# Side-chain edits in a minibinder against FlhE

The starting design is a 63-residue minibinder that lays four strands against flagellar protein FlhE from Paenalcaligenes hominis. All structures and binding effects described here are computed, and none has been measured.

Target sequence: MGLVCSVYFHSAVAQQAWAFEQVSPAIYQLDQPVTQRYTSADSLQPPTRHQHFTAVMVQVSPSVGADIESFACINDTSTCLPIVGARLYTQAFNQYSAVSPILIVHKIKGWAGATPPVFIKSQLNLWWN

Starting binder: DEEFENFENEKIKIFLIGVDDTYDLMIVFKKSGYVDSFRLTKEDYERVKAVVRRLQAEYAAKQ

Backbone model:
């Protein structure tokens, strides 16, 4: 694990990270929520339950120019932050264990001339220690 | 105050993020799936940002 020091860089701080990308299922209806779940357990170097996030970043991209509303939620949909301007970088989840799932919730608010279906790509970057 | 820089080629994907006084660099190595991550000082962030922008320009010129 610590053998990454033979690759270009190793962190002087034992900061771990993972990047995920998922594409939503096809979305045909306005205001129908679509949820995508991400867990750090799928990374090559998964966290332990005692490690905590140090940052979370989300970037969302619809397949066409539809008007979307998206949220990043921790554990379930009761605790969420809006993703304004297609990107969210936050340390608001740092009190949670890094094993906590992140949910990205999307809704189509308007087609803006697009023809359904719409797909929404979500890029999620997690950092933990 | 938010700055985001990305770079991607056939081998790597780079995320460089500057928000307020926090500067994070993430490098994904596509073949292995390994990820390196660094919390940068502002000075190092500015140097890395220049490198990322040069990579973006060089890659675009080849396309």
């Amino acid at each position: 694990m610590g053998l990454v020091c033979s690759v270009y860089f190793h962190s002087a701080v034992a900061q771990q990270a993972w990047a995920f990308e998922q594409v939503s299922p096809a979305i045909y209806q306005l205001d129908q929520p679509v949820t995508q779940r991400y867990t750090s357990a799928d990374s090559l170097q998964p966290p332990t339950r005692h490690q905590h996030f140090t940052a979370v970043m989300v970037q969302v991209s619809p397949s066409v120019g539809a008007d979307i509303e998206s949220f990043a939620c921790i554990n379930d949909t009761s605790t969420c932050l809006p993703i304004v301007g297609a990107r969210l970088y936050t340390q608001a989840f740092n009190q949670y264990s890094a094993v906590s799932p992140i949910l990205i919730v999307h809704k189509i608010k308007g087609w803006a001339g697009a023809t359904p279906p719409v797909f929404i790509k979500s890029q999620l970057n997690l950092w933990w220690n | 105050d938010e700055e985001f820089e990305n770079f991607e080629n056939e081998k790597i994907k780079i995320f460089l993020i500057g928000v307020d006084d926090t500067y994070d660099l993430m490098i994904v190595f596509k073949k292995s799936g390994y990820v390196d991550s660094f919390r940068l000082t502002k000075e190092d962030y500015e140097r890395v940002k220049a490198v990322v922008r040069r990579l973006q320009a060089e890659y675009a010129a080849k396309q």

The binder's F4, I17, V19 and T22 gather around target Y89, to which its D24 makes a hydrogen bond. Binder K13 forms a salt bridge with target E21, while binder F15 rests on target Q123 and N125. Further across the sheet, binder M26 nestles among target A17, W18, A19, N125 and W127, and the binder's V35 and F38 meet target W18 and F9, respectively.

Each variant is made from the baseline, meaning the best design so far, and is compared with it. All edits are in the binder.

1. Is M26F/D36I/F38Q bad news for binding? Yes, predicted binding suffers, and the start remains the baseline. No reliable pose emerges, so the new contacts are unknown. A rigid ring may fit poorly where methionine lay against target W18 and W127, or glutamine may be a poor partner for target F9. Binder D36 had no consistent contact to lose.

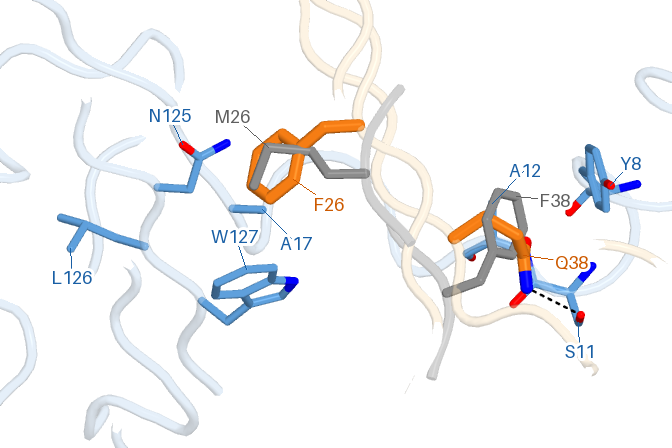
M26F and F38Q near target S11, A12, N125 and W127, with old side chains in gray, new ones in orange and target residues in blue. The close-ups each come from a single predicted structure, whose polar contacts are dashed; the discussion ignores those that don't recur across predictions.

2. Does F4W/T41S/R47E make this binder stickier to the target? Yes, it is predicted to be stickier, and it becomes the baseline. The larger ring of W4 keeps target M57, R87 and Y89 and also reaches Q59 and L88. Binder S41 gains a backbone hydrogen bond with target S11, while E47 only grazes the target. The binder's unedited D44 also begins hydrogen bonding to target H10. Any of these changes could contribute.

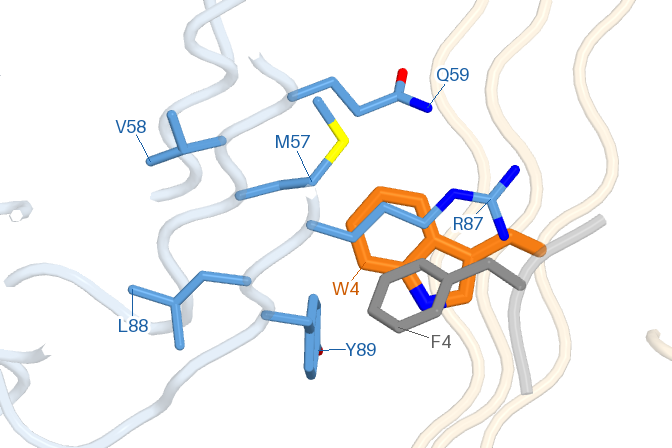
F4W beside target M57, Q59, R87, L88 and Y89.

3. Can Y34R/F38Y be regarded as beneficial for engaging the target? Yes, the computed effect is beneficial, and both edits carry forward. Like the phenylalanine before it, Y38 lies against target F9, A12 and A14, but its backbone now hydrogen bonds to target Q15. Binder S37 also gains a bond to that glutamine, and binder L40 settles on target A12. Position 34 stays peripheral. A better-seated fourth strand may explain the gain, though neither edit is tested alone.

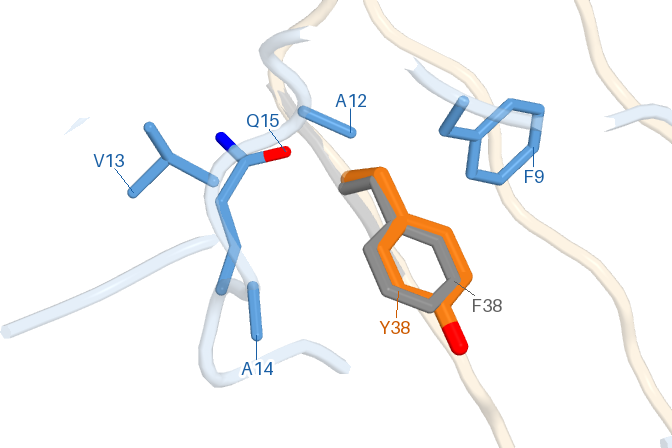
F38Y with target F9, A12, A14 and Q15.

4. Does M26W/G33L/V35I spell trouble for binding? Yes, predicted binding suffers badly, and the edits are dropped. In the baseline, binder M26 and V35 both lean on target W18, with G33 just brushing it. Enlarging all three may overcrowd that patch, but there is no dependable model of the complex to confirm it.

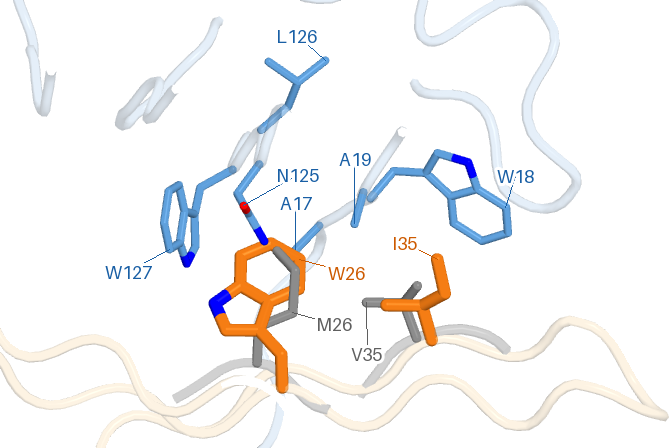
M26W and V35I around target A17, W18, N125 and W127.

5. Does I12F/F15Q/S37E give the binder a tighter grip? No, the expected grip is far weaker, and the binder cannot be placed with confidence. Glutamine removes a ring that covered target M57, Q123 and N125. Glutamate puts a longer, charged side chain where serine hydrogen bonded to target Q15 and W127. Either could hurt, as could an indirect effect from position 12, which made no regular contact.

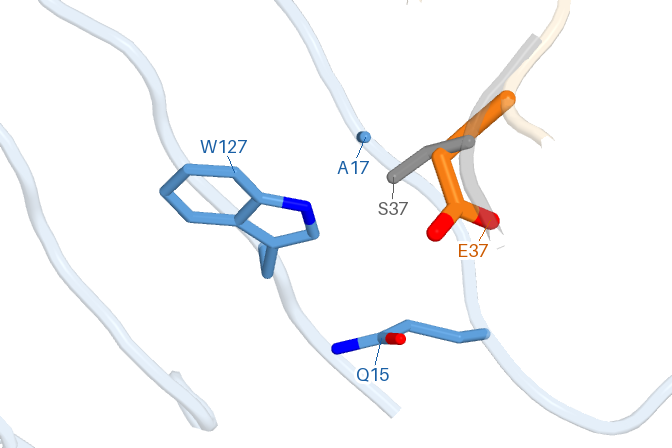
S37E next to target Q15, A17 and W127.

6. Is S37W/Y38S/D44S beneficial for target engagement? No, it is predicted to be highly detrimental. W37 presses against target Q15, A17 and W127 but loses the hydrogen bonds that serine made, and the binder shifts. Neither S38 nor S44 holds a lasting contact, whereas the tyrosine lay on target F9, A12 and A14 and the aspartate bonded to target H10 and S11. Several supports seem to go at once.

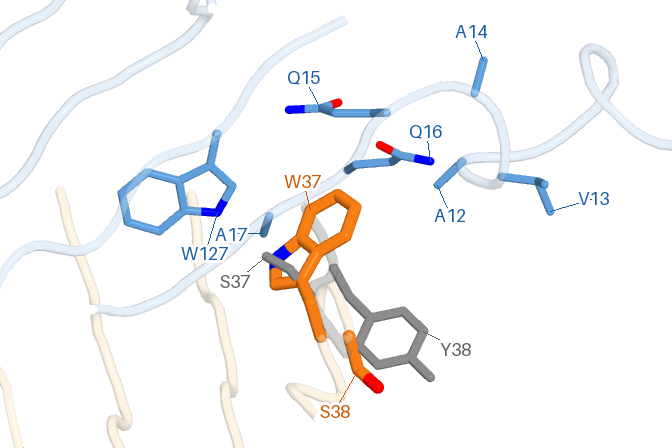
S37W and Y38S alongside target A12 through A17 and W127.

7. Is I27F/S37Y bad news for binding? Yes, computed binding falls steeply, with no trustworthy pose. Binder I27 had no stable contact with the target, so suspicion falls more naturally on the bulky ring replacing serine beside target Q15 and W127. This pair alone cannot separate the two effects.

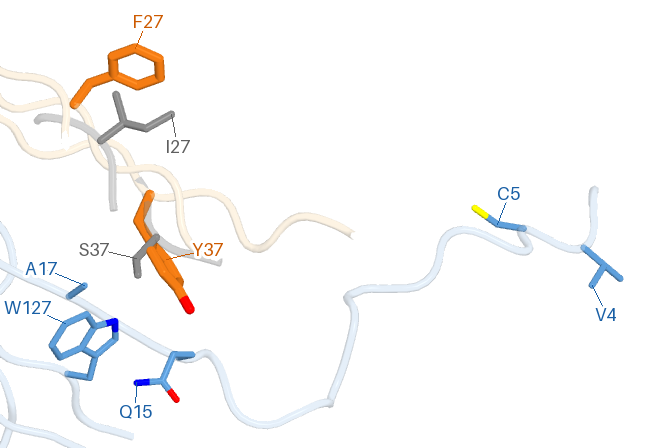
S37Y and I27F with target V4, C5, Q15, A17 and W127.

8. Does S37Y by itself make the binder stickier? No, it is predicted to be far less sticky. Tyrosine lies against target Q15, A17 and W127, but serine's hydrogen bonds disappear, including the backbone pairing with target Q15. The pose moves, and binder D24 loses its bonds to target Q15 and Y89. This site appears to need a small polar residue that lets the backbones approach, which also fits the glutamate and tryptophan variants.

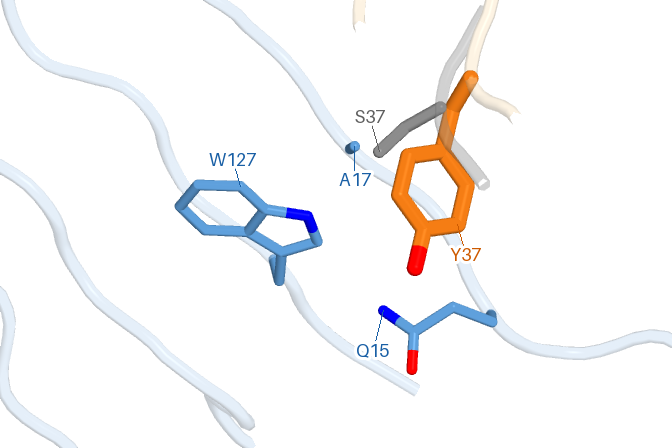
S37Y beside target Q15, A17 and W127.

9. Can E2Y/R34F be counted as a benefit? No, modelled binding is much worse. Both positions only skim the target before and after, near its R87 and L44, respectively. Elsewhere, binder W4 loses target Y89 and binder L40 loses target A12. Two charged side chains have become aromatic without finding a substantial partner, but the contacts do not readily explain so large a drop.

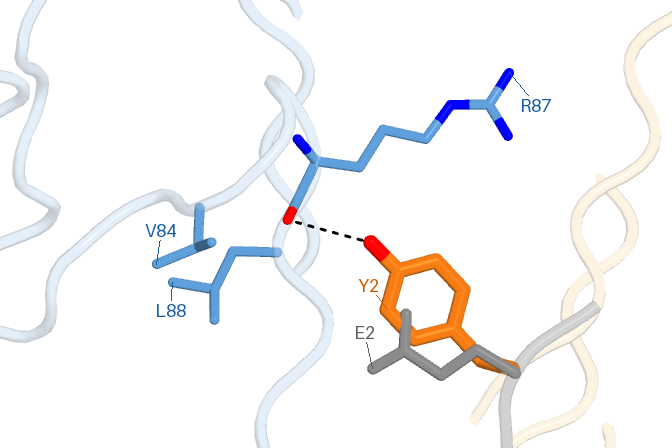
E2Y near target V84, R87 and L88.

10. Is F15T/S37Y a setback for binding? Yes, a severe one is predicted, and no convincing arrangement of the complex appears. Threonine offers much less surface than phenylalanine did to target M57, Q123 and N125. Since S37Y is already very damaging alone, however, this variant says little about position 15.

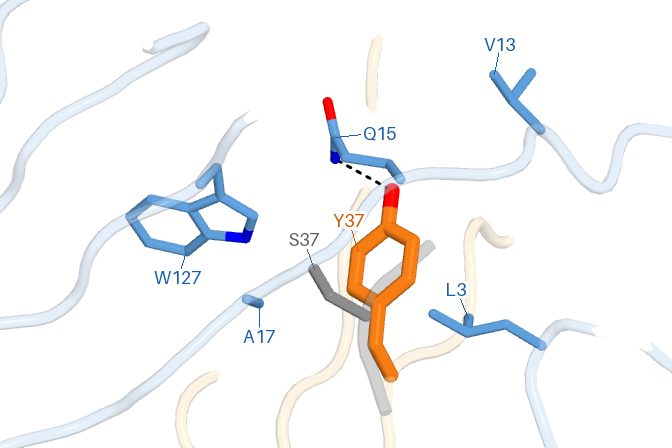
S37Y among target V13, Q15, A17 and W127.

11. Does R34K/R39Y help the binder stick? No, it is expected to stick far less well. K34 remains at the fringe, by target L44. Y39 keeps the backbone pairing with target V13 and still contacts target Q15, but the bond from its own backbone to that glutamine is gone. The binder's helix also loses contacts with target F9 and H10. These modest changes explain the size of the loss only in part.

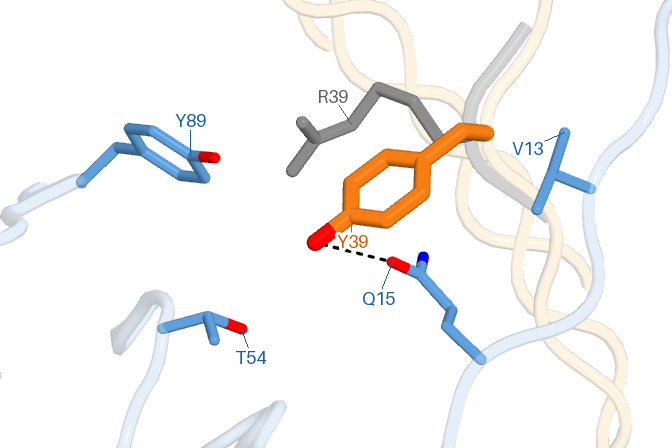
R39Y with target V13, Q15, T54 and Y89.

12. Can R39T alone be regarded as beneficial? No, its computed effect is strongly detrimental. Threonine hydrogen bonds to target Q15, but gives up arginine's packing there along with the backbone bonds to target V13 and Q15. Neighboring binder L40 also leaves target A12. Arginine may help hold this strand in place, since both replacements lose the backbone bond to target Q15. Variant 3 is still the baseline.

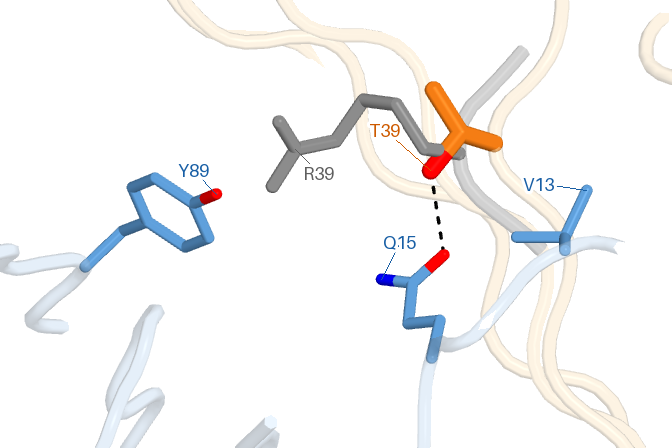
R39T near target V13, Q15 and Y89.

13. Is T22K bad news for binding? No, it is good news: predicted binding rises, and the edit joins the baseline. Threonine had only glancing contact with target Y89 and Q91, whereas lysine rests against Y89, plausibly because its long hydrocarbon stem can reach the ring. Binder I17 trades target Y89 for W127. The gain comes despite lost hydrogen bonds from binder D24 to target Y89 and from binder S41 to target S11.

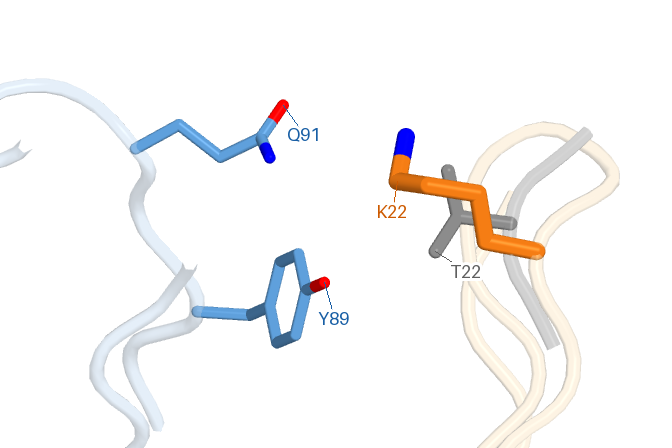
T22K beside target Y89 and Q91.

14. Does W4F/N6S make the binder stickier? Yes, it is modelled as stickier, and both edits are kept. F4 retains target M57, Q59 and R87 but lets go of L88, and S6 lacks asparagine's hydrogen bond to target Q59. Binder I17 regains target Y89 as binder K22 leaves it. These contacts offer no clear reason for the gain, though they caution against crediting tryptophan for variant 2.

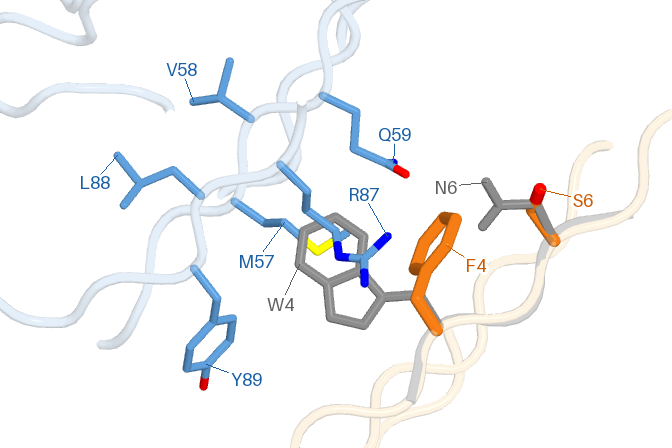
W4F and N6S with target M57, Q59, R87 and L88.

15. Is M26Q beneficial for engaging the target? No, it is predicted to be very harmful. Methionine lay against target W18, N125 and W127. Glutamine keeps W127 and hydrogen bonds to N125, but loses W18. The two side chains are similar in size, so polarity is the likely problem: a new hydrogen bond seems not to repay the loss of nonpolar contact with the tryptophans.

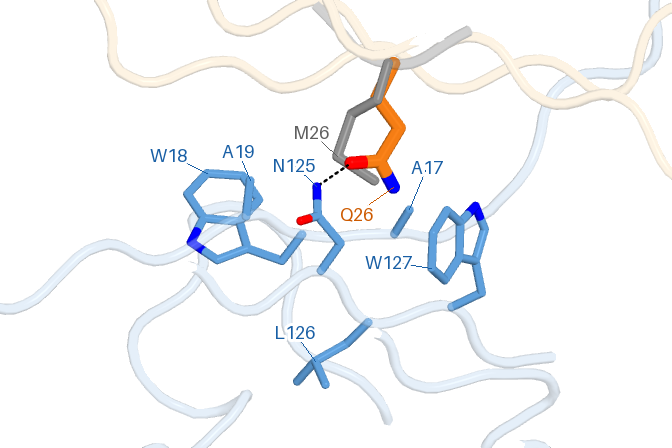
M26Q among target W18, N125 and W127.

16. Does F4W/K13Y/V19M mean trouble for binding? Yes, expected binding drops sharply, and the pose is left uncertain. Tyrosine cannot reproduce lysine's salt bridge with target E21, and methionine lengthens a side chain that already reached target Y89. Earlier baselines accommodated W4, which makes the other two edits likelier causes without isolating either.

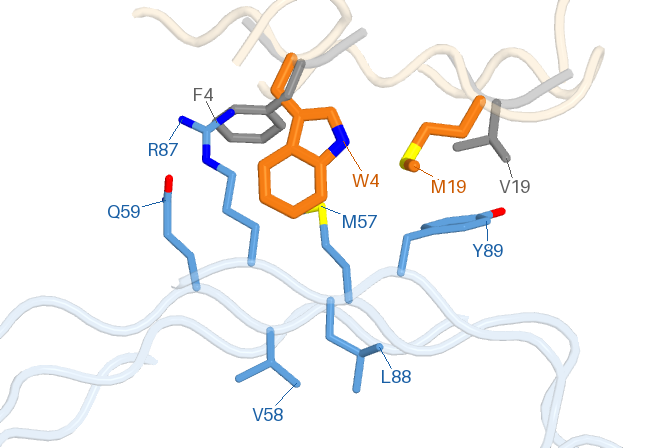
F4W and V19M near target M57, Q59, R87 and Y89.

17. Does F4L/L40E strengthen the binder's hold? No, the predicted hold is far weaker, with no reliable pose, so the baseline stands. Leucine removes the flat ring that faced target M57, Q59 and R87, and glutamate brings a charge to the spot beside the methyl group of target A12. Either or both could be responsible.

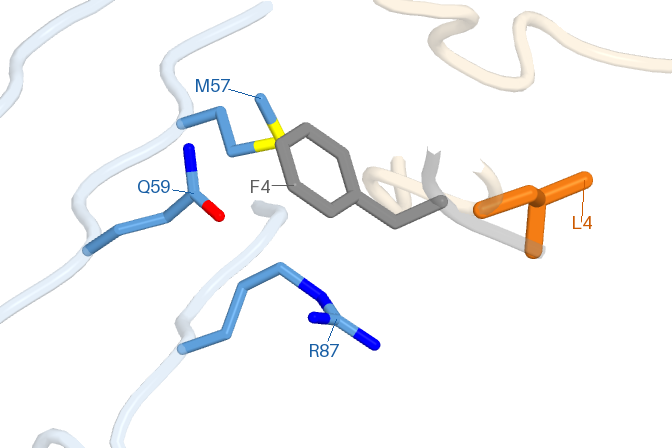
F4L with target M57, Q59 and R87, with the variant overlaid on the baseline's pose.

The best design overall is variant 14, whose predicted binding is far better than that of the start. It carries N6S/T22K/Y34R/F38Y/T41S/R47E, with position 4 back at phenylalanine.

Final binder: DEEFESFENEKIKIFLIGVDDKYDLMIVFKKSGRVDSYRLSKEDYEEVKAVVRRLQAEYAAKQ

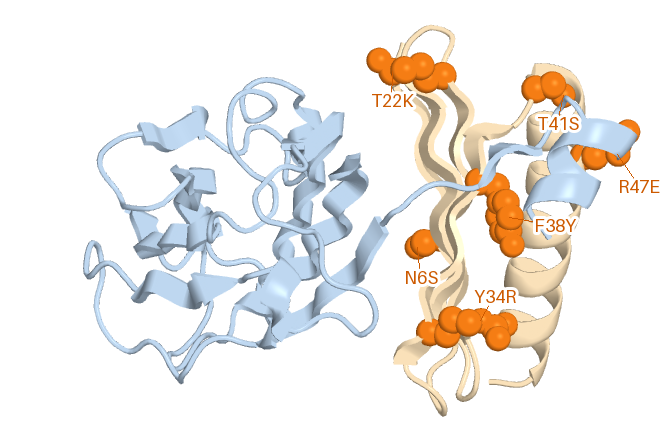
The whole final complex, with the target in pale blue, the binder in pale orange and side chains that differ from the start as orange spheres.

So what does FlhE want from a binder? The predictions favor close backbone pairing between binder residues 37 to 41 and the target stretch from S11 to Q15. Single edits support a small, hydrogen-bonding serine at 37 and arginine at 39, as well as a flexible, nonpolar methionine at 26 against target W18 and W127. They also favor lysine over threonine at 22, although its contact with target Y89 does not persist.

Support for the rest comes from the modelled interface and combined edits, so it is less certain. It points to aromatic rings at binder positions 4, 15 and 38, a positive charge at 13 opposite target E21, and nonpolar side chains at 17 and 19 by target Y89, at 35 by target W18 and at 40 by target A12.

The predictions argue most directly against bulk at binder position 37, a polar amide at 26 and threonine at 39. Large rings at 26 and replacements for arginine at 34 also deserve caution. A new contact is a poor trade here if it costs the backbone pairing or the packing against the target's tryptophans.